Mutations in a minibinder against a DUF4326 domain-containing protein

The binder covers a surface of loops and short structured segments, where aromatic side chains lie among lysines and arginines. This surface belongs to a DUF4326 domain-containing protein from Chloroflexota, and the sequence shown may be one domain of it. All structures are predicted, and every effect on binding is computed from them rather than measured.

Target sequence: MCSITNFKRYGSIQALNQAFGDHWVYIGRANSYAGLEQSPLANPFKVKDFGGRGRTLPHYRRWLWERIQAGDEVILNALKAIADDTVLVCWCKPGPCHGDVVKAAAAWVRNQTDA

Starting binder, a helical design of 81 residues: MSERDVRRSADEVMRAMVRGERAADAAVDRVIDRALRAAGTSDLRVARRFAERVVDEMGRHNDDMAMSAADDFLRVLRRRQ

Predicted structure:
């Protein structure tokens, strides 16, 4: 099963590589402090604009599924790179996290050829 | 505490967060101590109010980091109660 962790637990890309090899995927916004580039799966809805943590998640869910249904290749390719043993890396956990939406979407994309 | 103190504290926490969880906890702890010392009190509500200002400042820079720091501040404040 795909899991989610906070970058802070590892503190560096090198530590993530040591722990997980190539089996982790960053899903957050660009972060020059950590040397992390913007993920296409990053949550575009800011907590400040929506009145609190977790309140962006219904909007994120709608946005992501709309992009999937539209056949957005950047989004679909990002989701296809997420396997059952992939560790998703964010800054959100243990709080509400868009990674839970990503996890569900990636599972759905993987299962499209089985039905 | 001044707006300069808020900005300095926000930068301190952000830099610590990319060194790891232990460094982040230590930075949050130092910010809390500084707020209490500056106010001459042991009342954690004073430290909480300052922490909220720091988190707001971090949010102007990086929303993800601000959310993570809010968790750290709450955890450390609860430990002190």
């Amino acid at each position: 099963m795909c899991s989610i962790t906070n970058f802070k637990r590892y503190g560096s890309i090198q530590a993530l590589n040591q722990a997980f090899g190539d089996h982790w995927v960053y899903i957050g916004r660009a972060n020059s402090y950590a040397g992390l580039e913007q993920s296409p799966l990053a949550n575009p809805f800011k907590v400040k604009d929506f009145g609190g943590r977790g309140r962006t998640l219904p909007h994120y869910r709608r946005w992501l599924w709309e992009r999937i249904q539209a056949g957005d290749e950047v989004i679909l390719n990002a989701l296809k790179a997420i396997a059952d043993d992939t560790v998703l890396v964010c800054w959100c956990k243990p709080g509400p996290c868009h990674g839970d939406v990503v996890k569900a979407a990636a599972a759905w994309v993987r299962n499209q050829t089985d039905a | 505490m001044s707006e300069r103190d808020v900005r300095r504290s926000a930068d301190e926490v952000m830099r610590a967060m990319v060194r790891g969880e232990r460094a982040a906890d230590a930075a949050v702890d130092r910010v809390i101590d500084r707020a209490l010392r500056a106010a001459g009190t042991s009342d954690l509500r004073v430290a909480r109010r300052f922490a909220e200002r720091v988190v707001d400042e971090m949010g102007r820079h990086n929303d993800d980091m601000a959310m993570s720091a809010a968790d750290d501040f709450l955890r450390v404040l609860r430990r002190r109660q």

Each step mutates the running best, initially the starting binder, and is compared with it.

Step 1. E21P leaves the modelled interaction essentially unchanged. In binder helix 2, E21 forms a main-chain hydrogen bond with target K8. Proline, which has no amide hydrogen, loses that bond and rests against target R9, perhaps an even exchange. The mutation is not kept.

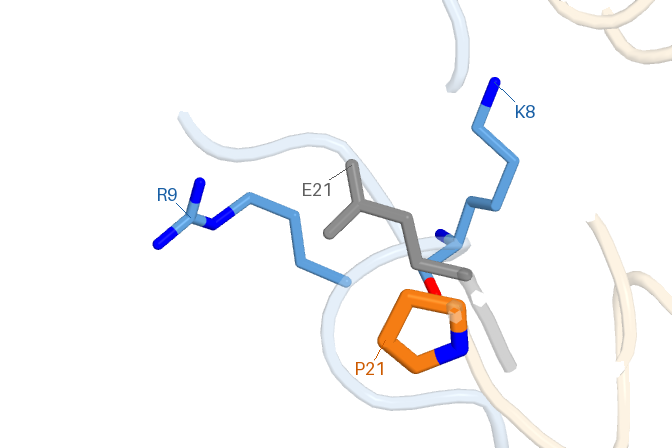
E21P near target K8 and R9, with the old side chain gray, the new one orange and target residues blue. These views use one predicted model apiece and draw its polar contacts as dashes; the text goes by what most predictions agree on, which may be fewer bonds.

Step 2. R15F is predicted to destabilize the complex. R15, in binder helix 1, lies against the ring of target Y33. Phenylalanine could in principle stack there, but the variant cannot be placed reliably. The ring may suit a flexible, positively charged neighbour better, and arginine stays.

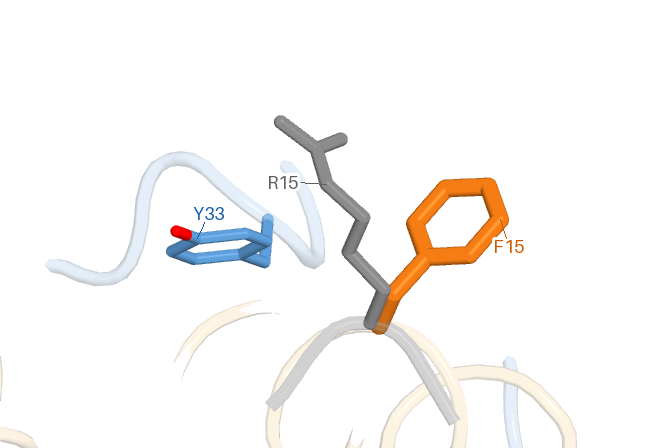
R15F beside target Y33.

Step 3. With D72W, the modelled interaction gets much weaker. D72, in binder helix 4, forms a salt bridge with target K8. Tryptophan removes the charge and adds bulk, either of which could explain why no dependable binding mode emerges. Aspartate is retained.

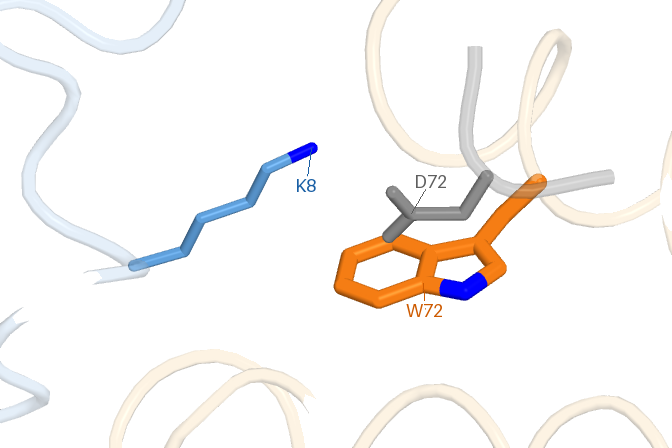
D72W beside target K8.

Step 4. D64M is predicted to stabilize the complex. The aspartate in binder helix 4 pairs with the charge of target R29, hydrogen-bonds to its backbone and touches W91. Methionine gives these up to lie against target V47 and C92. Nearby, binder D11 settles against target Y33, while binder D63 loses touch with target K46. Nonpolar contact seems to be worth more here than the salt bridge, possibly because a carboxylate is costly to strip of water. This variant becomes the running best.

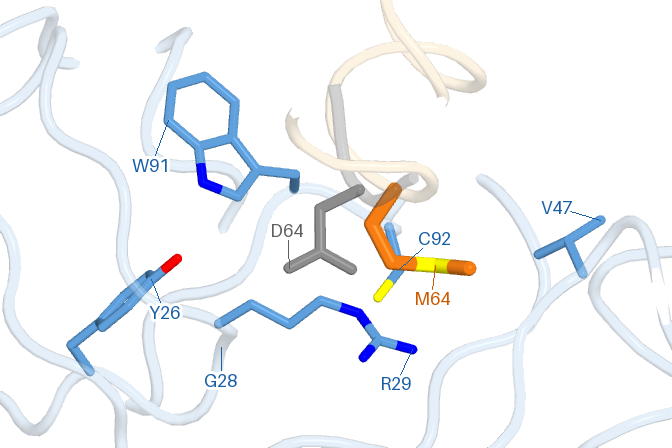
D64M among target residues including R29, V47, W91 and C92.

Step 5. R19F weakens the modelled interaction. R19, in binder helix 1, only grazes target G11. The variant gains a main-chain hydrogen bond to that glycine, while binder D11 loses its close fit against target Y33. These small shifts do not clearly explain the result, and the mutation is dropped.

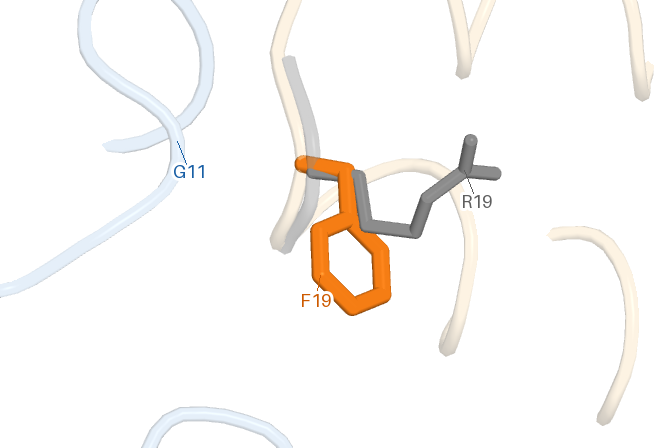
R19F near target G11.

Step 6. M64V is predicted to destabilize the complex severely. Valine keeps contact with target C92 and touches W91, but no longer reaches V47. Being hydrophobic is apparently not enough: the site seems to need methionine's length, and a β-branched residue also suits a helix less well. M64 stays.

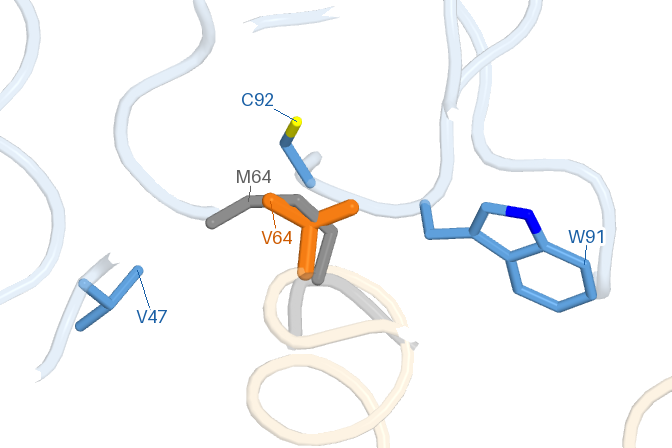
M64V with target V47, W91 and C92.

Step 7. D11S makes no appreciable difference to the predicted stability of the complex. Serine, in binder helix 1, preserves the hydrogen bond to target Y33 but not the aspartate's additional close contact with that residue. Neither this contact nor the negative charge seems essential. The running best keeps D11.

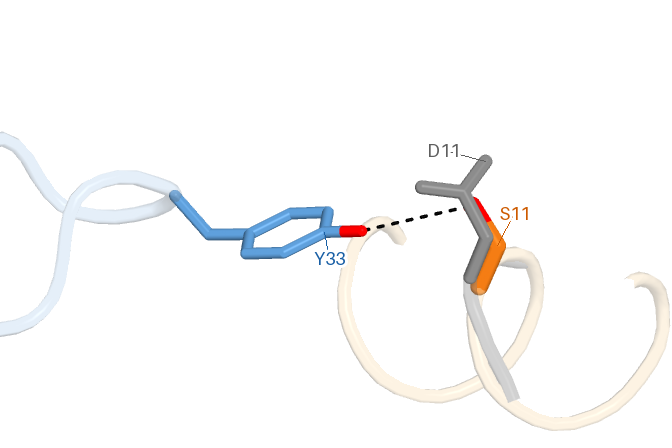
D11S beside target Y33.

Step 8. The modelled interaction gets weaker with M17A. From binder helix 1, methionine lies against target K8 and W91. Alanine merely brushes these residues and target G11, and binder D11 eases away from target Y33. The truncation probably leaves a gap beside the tryptophan ring, and it is not adopted.

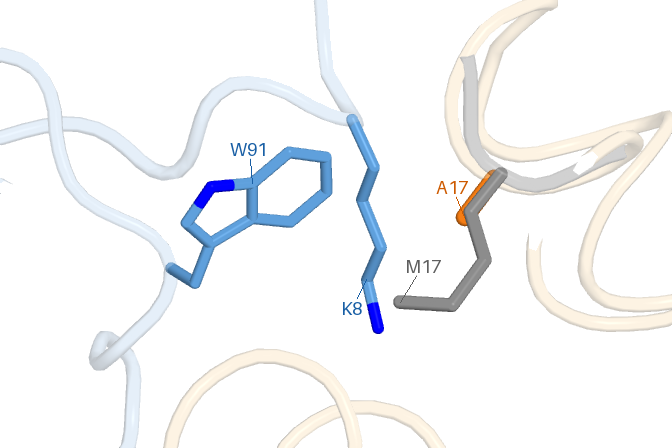
M17A with target K8 and W91.

Step 9. S68L is predicted to destabilize the complex greatly. S68, in binder helix 4, hydrogen-bonds to target N6 and K8. Leucine has no hydroxyl and needs more room, and the variant's position on the target is uncertain. A tight polar site is the likely reason, so serine remains.

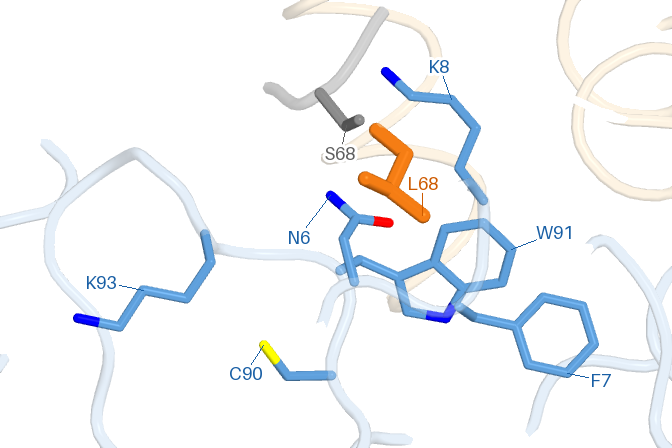
S68L laid onto the earlier design's pose, with target residues including N6, K8 and W91.

Step 10. E52M strengthens the modelled interaction. Neither glutamate nor methionine at this position in binder helix 3 makes a lasting contact with the target, so the interface does not explain the gain. An indirect effect on the binder's fold or charge is possible. The running best now carries E52M+D64M.

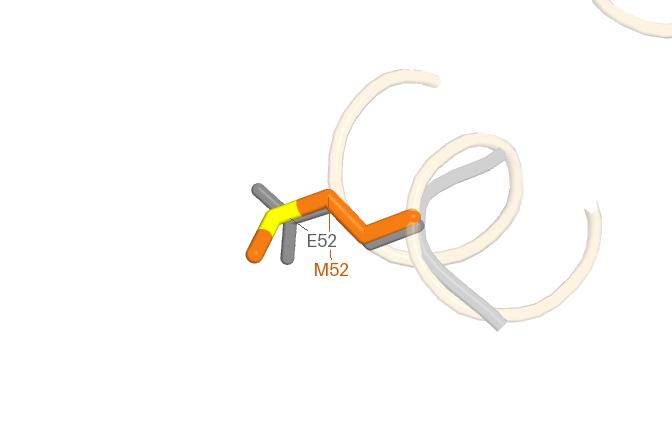
E52M, with no target residue close enough to be drawn.

Step 11. D11Y makes the modelled interaction far weaker. The new tyrosine touches target Y33, but the hydrogen bond is gone. Since aspartate and serine both make that bond and fare alike, the position appears to favor a small polar partner over a large ring. D11 is retained.

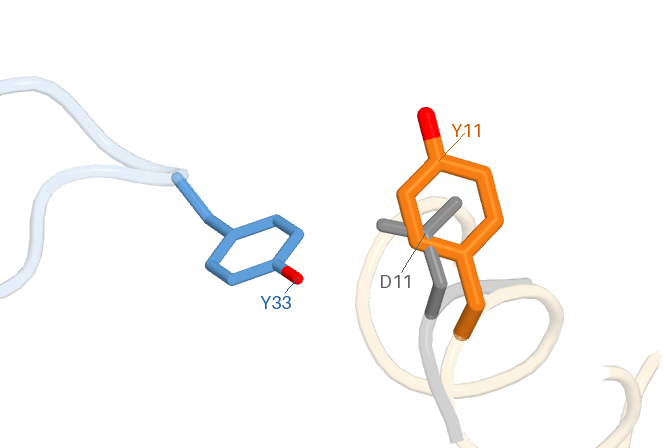
D11Y beside target Y33.

Step 12. A large destabilization of the complex is predicted for D71P. Binder D71 forms a salt bridge with target R53, and the proline variant has no well-defined placement. Proline removes the charge and probably distorts helix 4 too, so the two effects cannot be separated. The mutation is discarded.

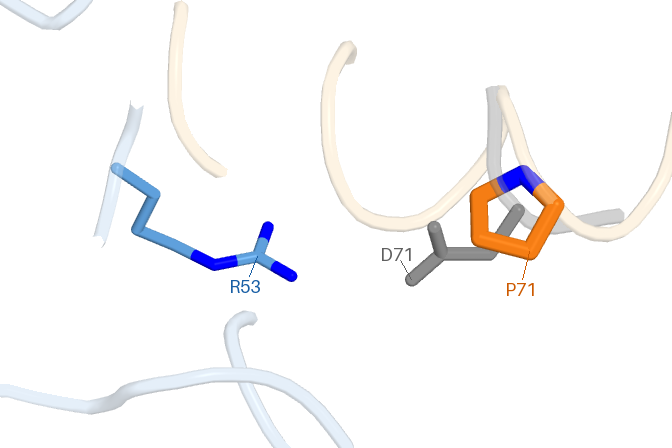
D71P beside target R53.

Step 13. With V18L, the modelled interaction weakens sharply. Valine, in binder helix 1, nestles against target F7, Y33 and A34. Leucine touches the same residues, although binder D11 loses its close fit against target Y33. The contacts say little about so large a change, but the longer side chain may crowd the site. Valine stays.

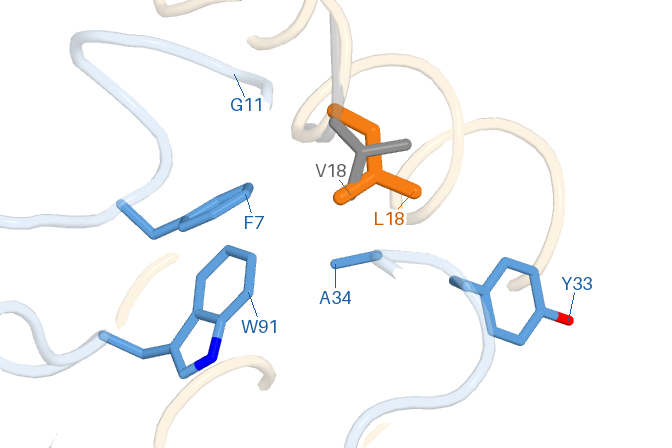
V18L among target residues including F7, Y33 and A34.

Step 14. V18S is predicted to leave the complex much less stable. Serine still meets target Y33 and A34 but loses F7. Binder M64 also loses a contact it has in the running best, with target R53, while binder D63 regains target K46. Together with the leucine result, this suggests a nonpolar site closely matched to valine, which is again retained.

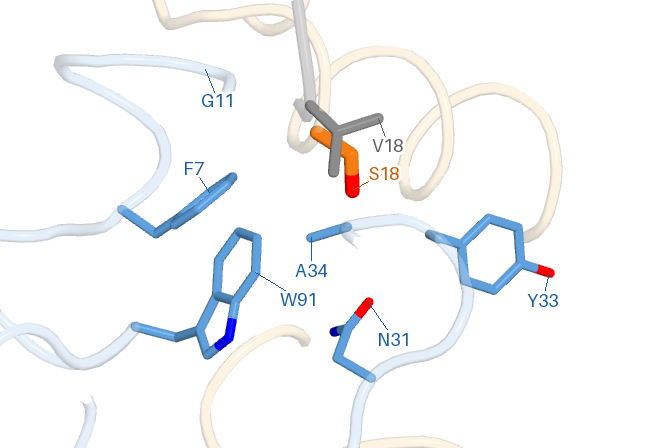
V18S among target residues including F7, Y33 and A34.

Step 15. G20Y greatly weakens the modelled interaction. G20 sits in the loop after binder helix 1, just within reach of target K8 and G11. With tyrosine, no reliable arrangement of the complex is found. The turn may need glycine's backbone freedom or lack room for a ring, and it is left as it was.

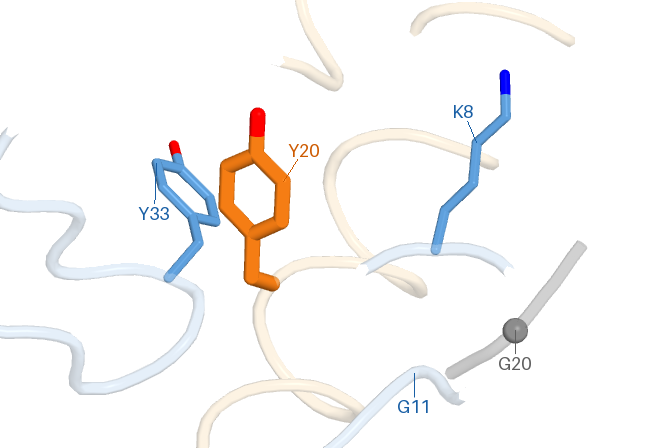
G20Y laid onto the earlier design's pose, with target K8, G11 and Y33.

Step 16. M17I is predicted to destabilize the complex heavily. Methionine fits against target K8 and W91, whereas the isoleucine variant cannot be positioned with confidence. Isoleucine fares worse than alanine did, which suggests that branching near the backbone is more disruptive here than empty space. M17 is kept.

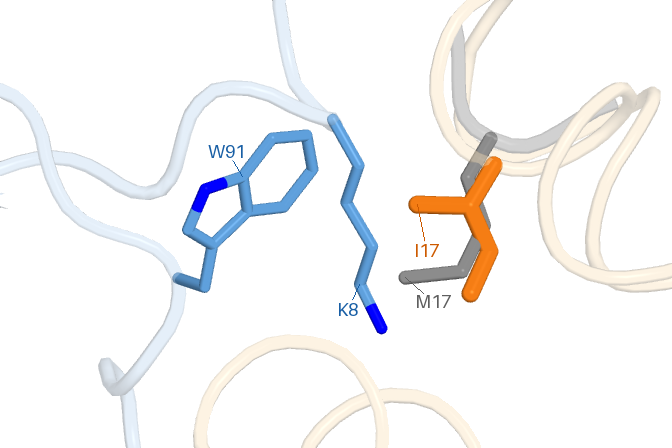
M17I with target K8 and W91.

Step 17. The modelled interaction gets stronger with H61F. Histidine, in binder helix 3, makes only glancing contact with target Y33. Phenylalanine lies against both Y33 and N31, and its larger, less polar ring plausibly covers this loop more fully. The mutation is carried forward.

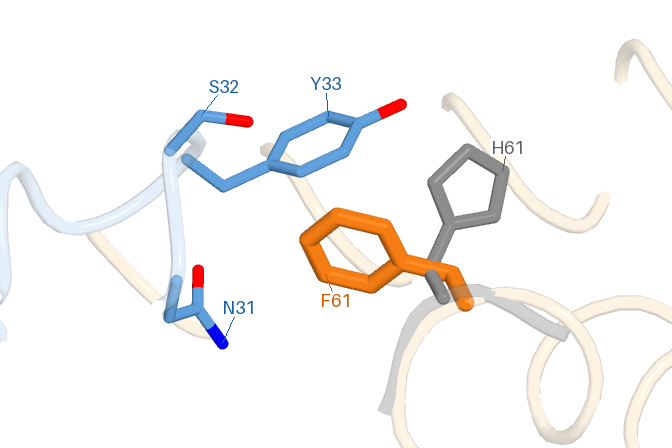
H61F with target N31, S32 and Y33.

The best design overall is E52M+H61F+D64M. Its interface is modelled with confidence, and its predicted interaction is far stronger than that of the starting binder.

Final binder: MSERDVRRSADEVMRAMVRGERAADAAVDRVIDRALRAAGTSDLRVARRFAMRVVDEMGRFNDMMAMSAADDFLRVLRRRQ

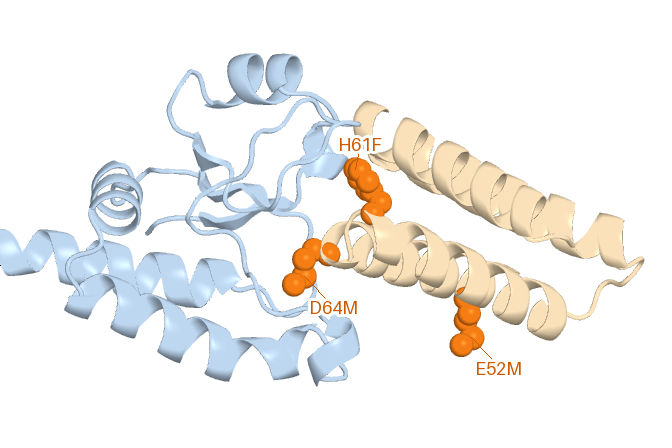
The whole final complex, with the target pale blue, the binder pale orange and the side chains that differ from the start as orange spheres.

The predictions favor a binder that covers the target's aromatic and nonpolar surface with closely fitting side chains. Around target Y33, that means valine at binder position 18, which also meets F7 and A34, phenylalanine at 61, arginine at 15 and a small hydrogen-bonding residue at 11. Long, unbranched methionine is preferred at 17, against target K8 and W91, and at 64, where it finally touches target N43, V47, R53 and C92. Methionine at 52 is also favored, for no evident interface reason.

Along helix 4, the predictions favor keeping binder S68 for target N6 and K8, D71 for R53 and D72 for K8, although each is tested against only one disruptive replacement. Binder M14, D63, M65 and M67 also contact the target but are untested. The changes to avoid, by these models, are β-branching at 17 or 64, truncation at 17, leucine or serine at 18, proline at 71, and large hydrophobic or aromatic side chains at 11, 15, 19, 20, 68 or 72.